A leucine on a loop of Helicobacter uridine diphosphate glucose pyrophosphatase is the landmark of this binding site, and the nanobody considered here gathers hydrophobic side chains around it. All structures are models, and every statement about binding is a prediction drawn from them rather than a measurement.

Target sequence: MPKIAYNNIQVIDCPNSLYFKPKRILYEEEGVAKSWDMVRVHDSVAILLYHVEKQSFVLVKQFRPPVFVSACLYGGQTHDGYTYELCAGIVDKTHKSVEEIACEEVLEECGYEVTPSMLEKIGVFYSTTGISGSKQTMFFVSITQEHYRHKGGGVGIENIELIYLPLAEAEGFIQDEQKCKSIGLGYALTWFQNHGKDRHA

Starting nanobody: QLQLVESGGGLVQAGGSLRLSCTASGSTTGMGWFRQGPGKEREFVASISTSDGSTEYADSVKGRFTISRDNAKNTLYLQMNSLKSEDTAVYYCAALTPSSYLGSYLHWGKGTRVTVSS

Backbone model:
Amino acid sequence: MPKIAYNNIQVIDCPNSLYFKPKRILYEEEGVAKSWDMVRVHDSVAILLYHVEKQSFVLVKQFRPPVFVSACLYGGQTHDGYTYELCAGIVDKTHKSVEEIACEEVLEECGYEVTPSMLEKIGVFYSTTGISGSKQTMFFVSITQEHYRHKGGGVGIENIELIYLPLAEAEGFIQDEQKCKSIGLGYALTWFQNHGKDRHA
Amino acid sequence: QLQLVESGGGLVQAGGSLRLSCTASGSTTGMGWFRQGPGKEREFVASISTSDGSTEYADSVKGRFTISRDNAKNTLYLQMNSLKSEDTAVYYCAALTPSSYLGSYLHWGKGTRVTVSS
């Protein structure tokens, strides 16, 4: 049987979400009263990991119910709801730098211990600009087996699978539309091919 | 694996007060209270955000109920004043844990019963 009981998935109304808090912004532009609905979410970090000895990126794969619902239930497509993404986490600790939070996520999700000095900043981007306006700081890190601590997989009830994507397969992976990829993953892999490959491959 | 343990329920006369508690076994990113009255659907009562401490209340409890959190004890509270018979319900603690970017898992406690006698 598949890990997901697809026939039992239900979509119900959620008028009062603990997670998504809809807000309405009222403002004036050139004398015209305007309004814009938003959802407040945390800023985030994302990390592209390259394992030098395995010559592979370390990606995360997990079931994303909104992807399944949007693609299959609403869109009529055949899709299992699993995505390929960067290691990522939310910026929810005011006493830690984004670099420290990134290192924590790498350890929790991917099982590798890294330090802030090992990180290379890819950039800062805004995601879902019409909805949340949240900011993502994107990093790159090279790792070896000496940084390995455990198998990863996330914390609590998270069920995250690690995927080792060989560098040699990355271009084909980027172009393979049967692989559901986050935008951040697509950009980070392209960034590596243009900027990181000469320094780390 | 997150455990939420509610306490403080009981029998109280209309007009009275109760204080509910919910202790979480680990870190959360948001918490709230829901309730389910006899023959009714589970409904929102109040929530508190971890990010900025903002609170929300259902219209039916505004001015009577106060949600708060003790970060050191990892404990959520609901102070219920001026209780009415329609407040009779099982009260559930709910909490969020992060999954990854823009993902979150919702966890529920087992509930604590509040009965308001007239």
């Amino acid at each position: 049987m598949p890990k997901i009981a697809y026939n039992n998935i239900q979509v119900i109304d959620c008028p009062n979400s603990l997670y998504f808090k809809p807000k309405r912004i009222l403002y004036e532009e050139e004398g015209v009263a305007k309004s814009w609905d938003m959802v407040r979410v945390h800023d985030s970090v994302a990390i592209l990991l390259y394992h030098v000895e395995k010559q592979s990126f370390v990606l995360v794969k997990q079931f994303r119910p909104p992807v399944f619902v949007s693609a299959c239930l609403y869109g009529g497509q055949t899709h299992d709801g699993y995505t390929y993404e960067l290691c990522a986490g939310i910026v929810d600790k005011t006493h830690k730098s984004v670099e420290e939070i990134a290192c924590e996520e790498v350890l929790e999700e991917c099982g590798y211990e890294v330090t802030p000095s090992m990180l290379e900043k890819i950039g800062v981007f805004y995601s879902t600009t019409g909805i949340s306006g949240s900011k993502q700081t994107m990093f790159f890190v090279s790792i070896t087996q000496e940084h390995y601590r455990h198998k990863g997989g996330g914390v609590g009830i998270e069920n995250i699978e690690l995927i080792y994507l060989p560098l040699a397969e990355a271009e084909g992976f980027i172009q393979d539309e049967q692989k559901c990829k986050s935008i951040g993953l697509g950009y980070a892999l392209t960034w590596f091919q243009n900027h990181g490959k000469d320094r780390h491959a | 694996q997150l455990q939420l343990v509610e306490s403080g329920g009981g029998l109280v006369q209309a007009g009275g007060s109760l204080r509910l508690s919910c202790t979480a076994s680990g870190s959360t990113t948001g918490m709230g209270w829901f309730r389910q009255g006899p023959g009714k659907e589970r409904e929102f009562v109040a929530s508190i955000s971890t990010s900025d401490g903002s609170t929300e209340y259902a219209d039916s409890v505004k001015g009577r109920f106060t949600i708060s959190r003790d970060n050191a004890k990892n404990t959520l509270y609901l102070q219920m004043n001026s209780l009415k018979s329609e407040d009779t319900a099982v009260y559930y603690c709910a909490a969020l844990t992060p999954s990854s970017y823009l993902g979150s898992y919702l966890h529920w406690g087992k509930g604590t019963r509040v009965t308001v006698s007239s």

Numbering runs sequentially along each chain, without an antibody scheme. The leucine is target Leu18, touched at the outset by binder Phe34, Leu96 and Leu106. Each step alters the best design so far, the incumbent, and is compared with it.

The first step evaluates Glu56Phe, which is predicted to bind far more loosely than the starting design. Binder Glu56 forms a salt bridge with target Lys21, whereas the variant cannot be placed on the target with confidence. A bulky, neutral ring is probably a poor replacement for the lysine's charged partner. Glu56 stays.

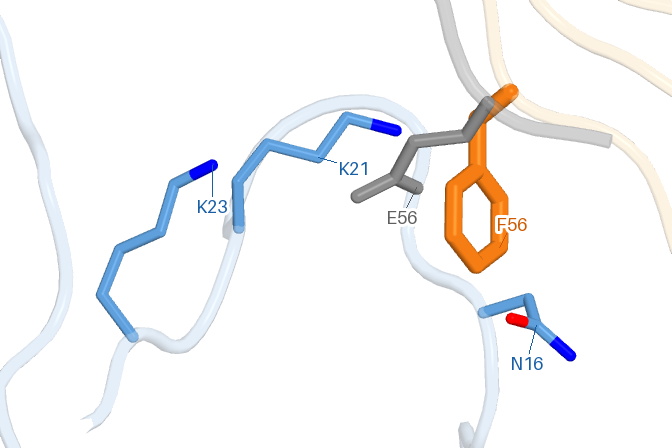
Glu56Phe, with the old side chain in gray, the new one in orange, and target Asn16, Lys21 and Lys23 in blue. In every panel, a dashed line is a polar contact in that particular model; the text goes by what most predictions agree on, which may be fewer bonds.

The Thr29Ile mutant looks like a large improvement in predicted binding. Threonine only grazes target Ile90 and Asp92, while isoleucine rests against target Tyr19 and His42. A larger, nonpolar side chain seems to suit these rings. Elsewhere, binder Asp52 gains a salt bridge to target Lys23 and binder Glu56 a hydrogen bond to target Asn16, though binder Ser104 and Leu106 lose some packing. This variant becomes the incumbent.

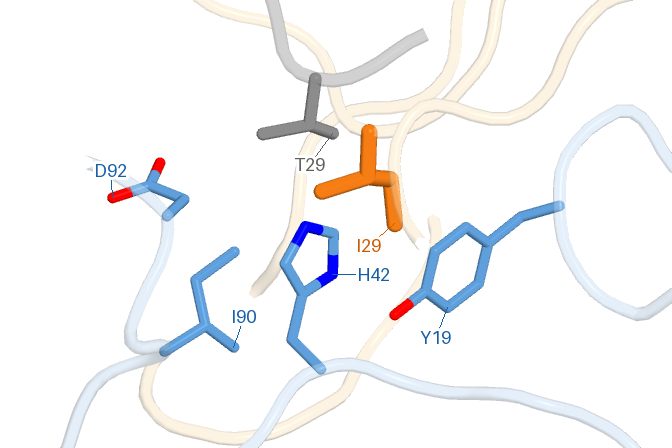
Thr29Ile among target Tyr19, His42, Ile90 and Asp92.

Predicted binding with Glu56Asp holds. The shorter acid keeps the salt bridge to target Lys21 but gives up glutamate's hydrogen bond and packing with target Asn16. This suggests that charge matters more here than reach, although new contacts from binder Ser49 and Thr50 may compensate. The incumbent is unchanged.

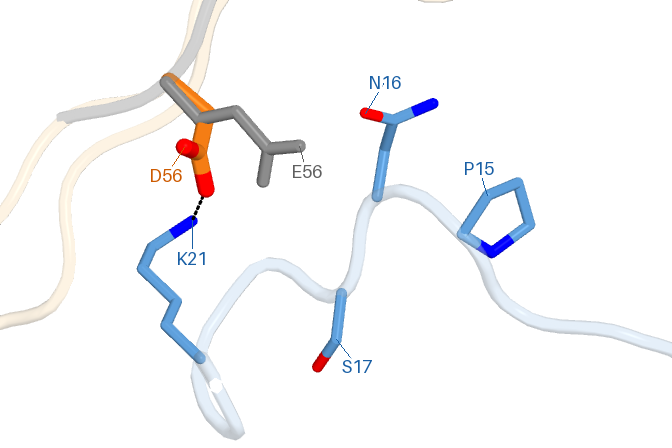
Glu56Asp beside target Pro15, Asn16, Ser17 and Lys21.

With Gly32Ile in place, the binder is predicted to fall far short of the incumbent. Glycine hardly reaches target Leu18. Isoleucine does reach it, but binder Phe34 loses its own contact with that leucine, and binder Ser47 its hydrogen bond to target Lys21. The added bulk plausibly displaces its neighbors, so an apparent gap is not always worth filling. Glycine stays.

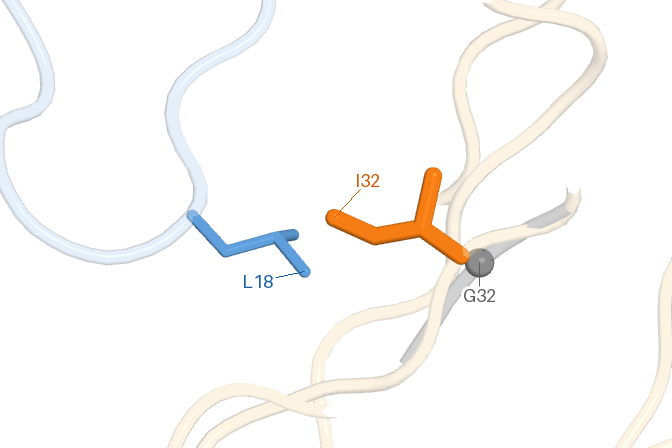
Gly32Ile near target Leu18, with the old binder laid onto the new pose.

Next come Ser49Ile and Ser54Asp together, giving a tighter predicted binder than the incumbent. Both serines make only glancing contact. Ile49 now lies against target Tyr19 and Lys21, and Asp54 forms a salt bridge with target Lys23, while binder Asp52 switches from that lysine to target Arg40. Added packing and better charge pairing are both reasonable explanations, and this step cannot separate them. Both substitutions are carried forward.

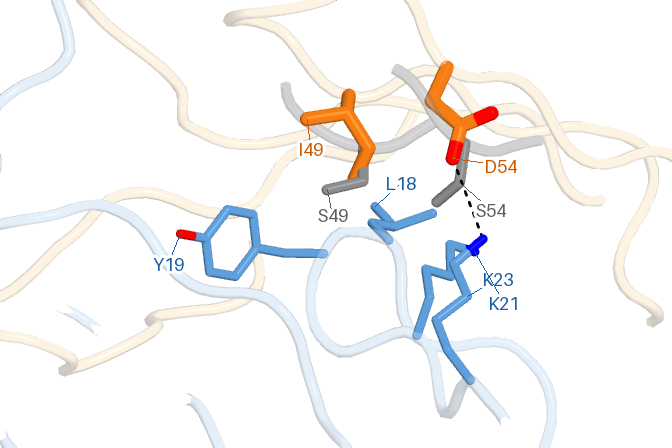
Ser49Ile and Ser54Asp with target Leu18, Tyr19, Lys21 and Lys23.

The double mutant Ser47Phe and Ser104Glu looks, in the model, like a large setback. In the incumbent, Ser47 touches target Leu18 and hydrogen bonds to target Lys21, while Ser104 touches target Phe20. The variant has no reliable pose. Crowding by the ring or a charge beside a nonpolar surface could be responsible, and neither substitution is kept.

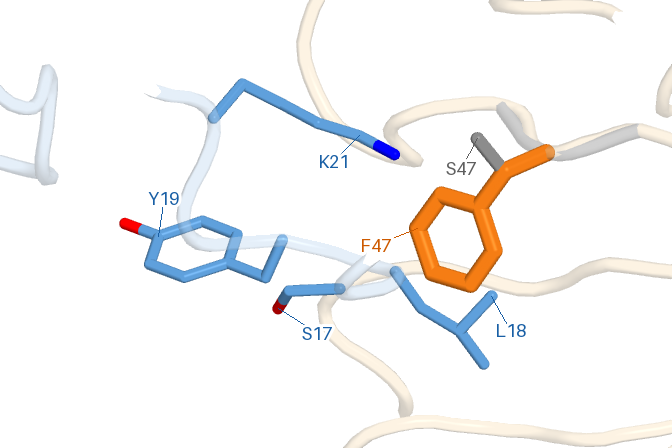
Ser47Phe laid onto the earlier design's pose, near target Ser17, Leu18, Tyr19 and Lys21.

Computed binding with Gly30Glu worsens sharply. Gly30 scarcely meets target Leu18, and the variant yields no trustworthy arrangement, so contacts do not explain the loss. The binder loop may need glycine's small size or backbone freedom. The substitution is dropped.

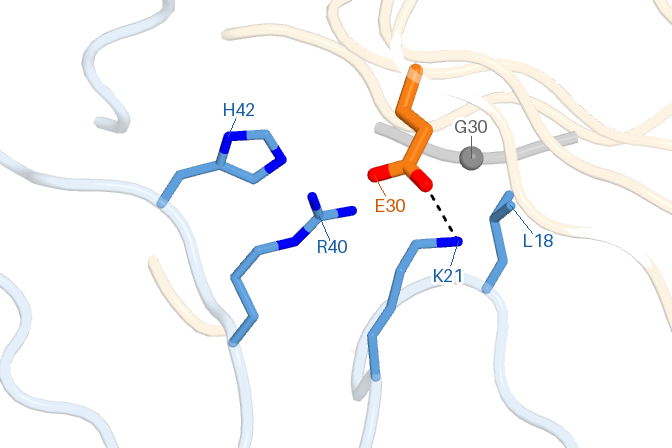
Gly30Glu with target Leu18, Lys21, Arg40 and His42.

With Ser51Ala in place, the modeled binder appears to match the incumbent. Serine and alanine both sit against target His42, which suggests that the hydroxyl adds little. The incumbent keeps its serine.

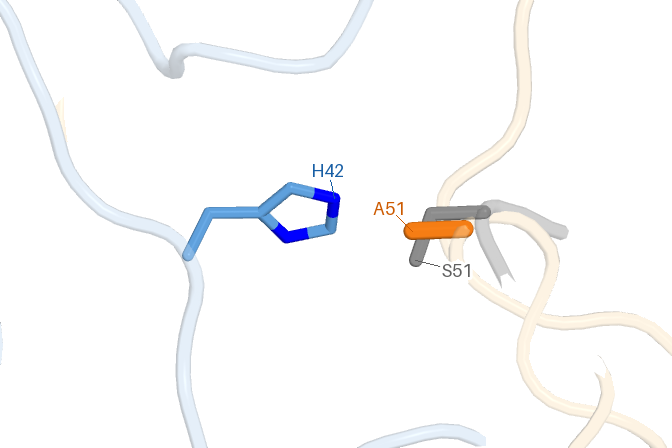
Ser51Ala next to target His42.

The next step pairs Ile29Phe with Leu102Asp, and the result is predicted to bind far more loosely. Ile29 contacts target Tyr19 and Leu102 contacts target Val41 in the incumbent, but the variant's placement is uncertain. Phenylalanine may be too large, or aspartate may be costly to bury against valine. Neither can be blamed alone, and both are discarded.

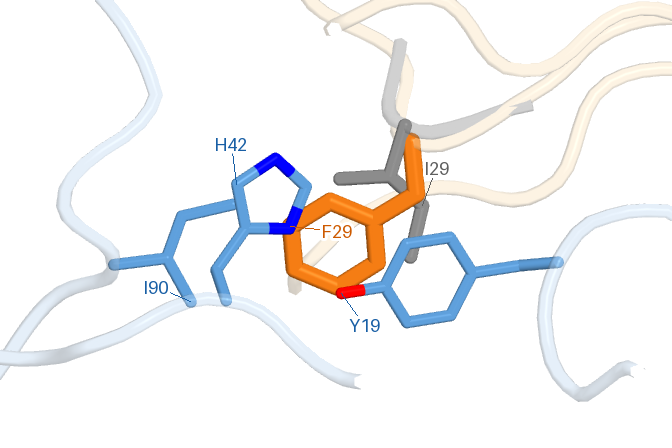
Ile29Phe laid onto the earlier design's pose, with target Tyr19, His42 and Ile90.

The mutant carrying Asp52Thr and Tyr101Arg looks, frankly, like a large loss in predicted affinity. Thr52 gives up the salt bridge to target Arg40. Where Tyr101 leans on target Ser44, Arg101 reaches target Glu85 and Glu109 to form salt bridges, close to the like charge of target Arg64. Binder Ser99 also loses its hydrogen bonds to target Gln62 and Arg64. The new interactions apparently fail to repay these costs, though the share of each substitution is unknown. Neither is retained.

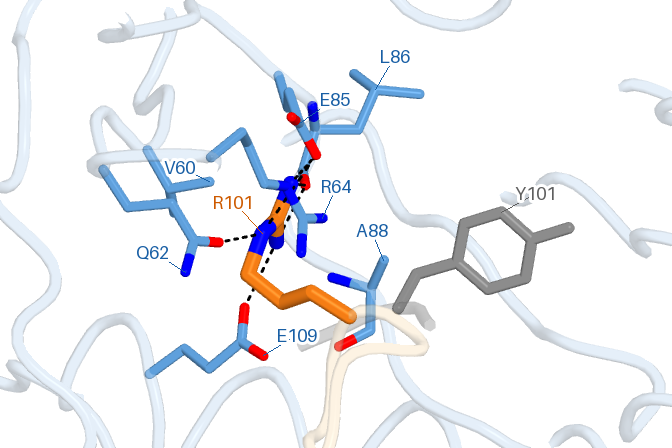
Tyr101Arg among target Gln62, Arg64, Glu85, Glu109 and their neighbors.

Binding with Ser47Asp is predicted to worsen. Contact with target Leu18 persists, and the hydrogen bond to target Lys21 becomes a salt bridge, while binder Glu56 loses its hydrogen bond to target Asn16. That lysine already has an acidic partner, so another may not repay the cost of shedding water beside a leucine. Ser47 stays.

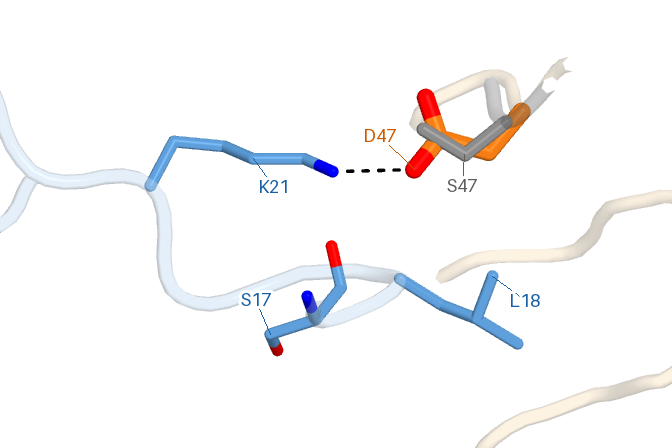
Ser47Asp beside target Ser17, Leu18 and Lys21.

With Ser51Gly and Tyr105Phe in place, the binder is expected to match the incumbent. Glycine loses serine's contact with target His42, while phenylalanine lies against target Ile157 and Glu158 just as tyrosine does. Unless opposing effects cancel, neither the serine side chain nor the tyrosine hydroxyl seems essential. The incumbent stands.

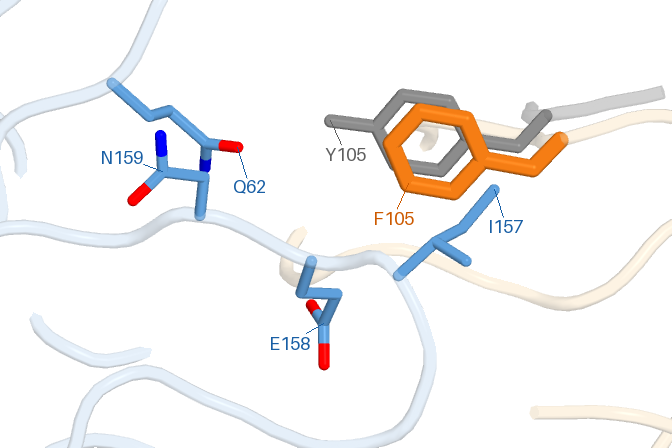
Tyr105Phe with target Gln62, Ile157, Glu158 and Asn159.

Now Pro98Val is evaluated, and the variant is predicted to bind about as tightly as the incumbent. Either residue rests on target Ile90, so a compact nonpolar side chain appears sufficient, with or without proline's rigidity. Pro98 remains.

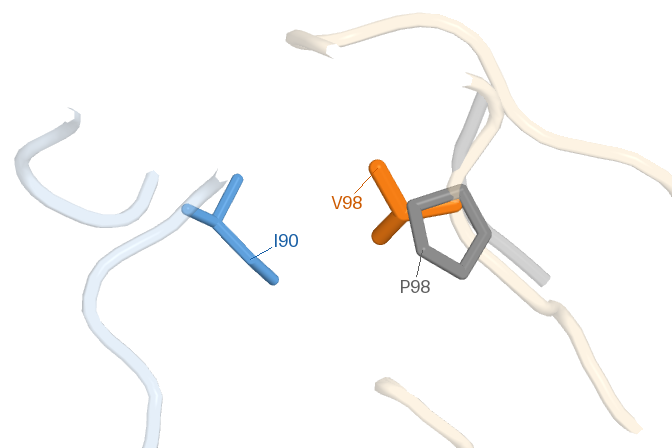
Pro98Val next to target Ile90.

The Ser100Arg mutant looks like an improvement in computed binding. Serine hydrogen bonds to target Glu109 and the backbone of target Ala88. Arginine extends along target Val60 and Ile160, forms salt bridges with target Glu85 and Glu109, and hydrogen bonds to target Gln62 and the backbone of target Leu86. Its long stem and charged tip seem to fit this acidic pocket well enough to outweigh repulsion from nearby target Arg64. The same acids are reached from position 101 in the earlier double mutant, but here binder Tyr101 and Asp52 are preserved. This variant becomes the incumbent.

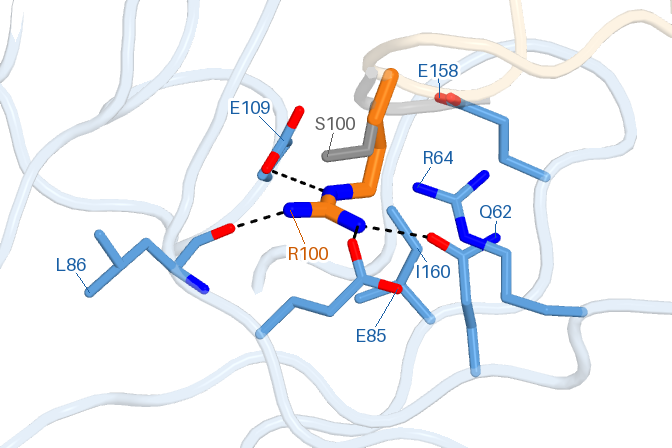
Ser100Arg among target Gln62, Arg64, Glu85, Leu86, Glu109, Glu158 and Ile160.

Modeled binding with Leu96Asp worsens. Aspartate still touches target Leu18 and Tyr19, as leucine does, but binder Phe34 and Ile49 lose their respective contacts with those residues. A carboxylate probably suits this hydrophobic patch poorly, since being in contact does not make an interaction favorable. Leu96 is kept.

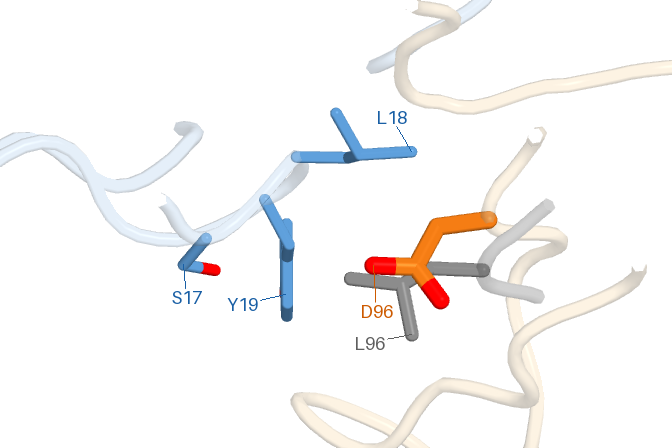
Leu96Asp beside target Ser17, Leu18 and Tyr19.

With Leu96Arg and Ser99Lys in place, the binder is predicted to underperform the incumbent by a wide margin. Arg96 stays against target Leu18 and Tyr19 and adds a hydrogen bond to the backbone of target Ser17. Lys99 only brushes the surface, losing serine's hydrogen bonds to target Gln62 and Arg64. Charge on the hydrophobic patch and a disrupted polar network may both contribute. The pair is set aside.

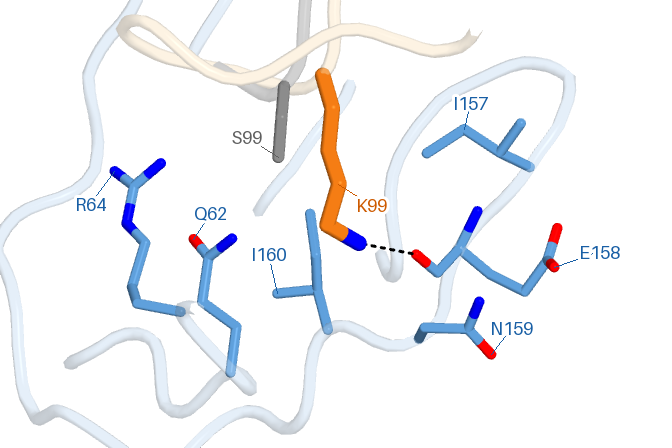
Ser99Lys with target Gln62, Arg64 and Ile157 through Ile160.

The following step tests Arg100Tyr, giving a far looser predicted binder. Tyrosine lies against target Ser44, Ala88, Gly89 and Ile90, the salt bridges to target Glu85 and Glu109 disappear, and the nanobody shifts on the target. A neutral ring presumably cannot satisfy the acids as arginine does. Arg100 stays.

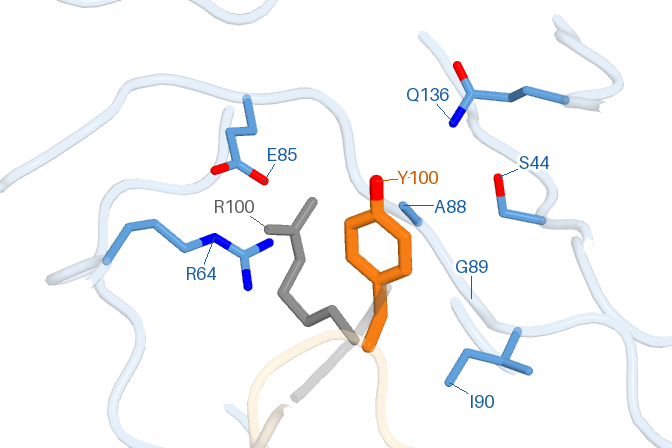
Arg100Tyr among target Ser44, Arg64, Glu85, Ala88, Gly89, Ile90 and Gln136.

The Glu56Leu mutant looks like a setback in predicted binding. Leucine touches target Asn16 but forfeits the hydrogen bond to it and the salt bridge to target Lys21. Taken with the phenylalanine and aspartate variants, this points to negative charge as the useful property at position 56. Glutamate is retained.

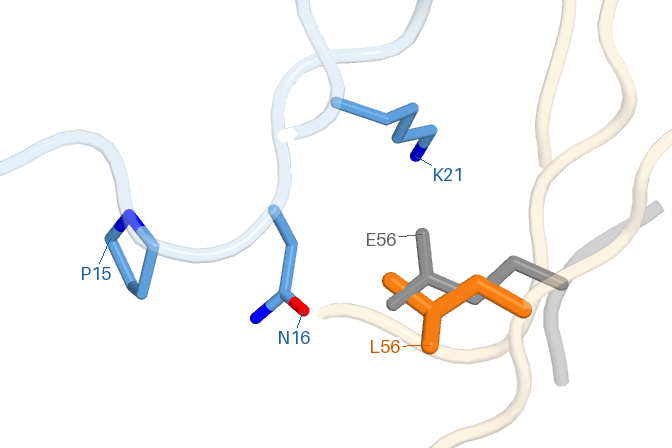
Glu56Leu beside target Pro15, Asn16 and Lys21.

The best design overall carries Thr29Ile, Ser49Ile, Ser54Asp and Ser100Arg. It is predicted to bind far better than the starting nanobody, and its interface is modeled with confidence.

Final sequence: QLQLVESGGGLVQAGGSLRLSCTASGSTIGMGWFRQGPGKEREFVASIITSDGDTEYADSVKGRFTISRDNAKNTLYLQMNSLKSEDTAVYYCAALTPSRYLGSYLHWGKGTRVTVSS

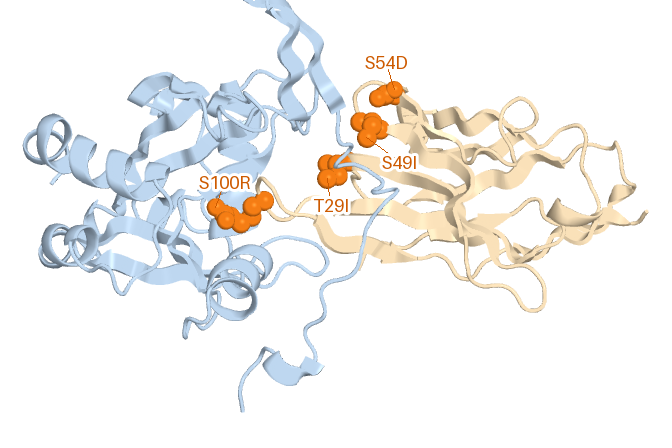
The whole final complex, with the target in pale blue, the binder in pale orange and the side chains that differ from the start as orange spheres.

Against this target, the predictions favor nonpolar cover for target Leu18 and Tyr19, supplied by binder Ile29, Phe34, Ile49 and Leu96. They favor acids at binder positions 52, 54 and 56, facing target Arg40, Lys23 and Lys21 respectively, with the clearest evidence at 56, where either acid serves. They also favor arginine at binder position 100 to reach target Glu85 and Glu109, flanked by the hydrogen bonds of binder Ser99 and Tyr101. Binder positions 51, 98 and 105 appear to tolerate small, compact nonpolar and aromatic replacements respectively.

The predictions argue against enlarging binder Gly30 or Gly32, placing an acid at binder position 47 or 96 beside target Leu18, and removing the charge from binder position 56 or 100. A new contact, even a salt bridge, has to be weighed against the surface it buries and the interactions it displaces.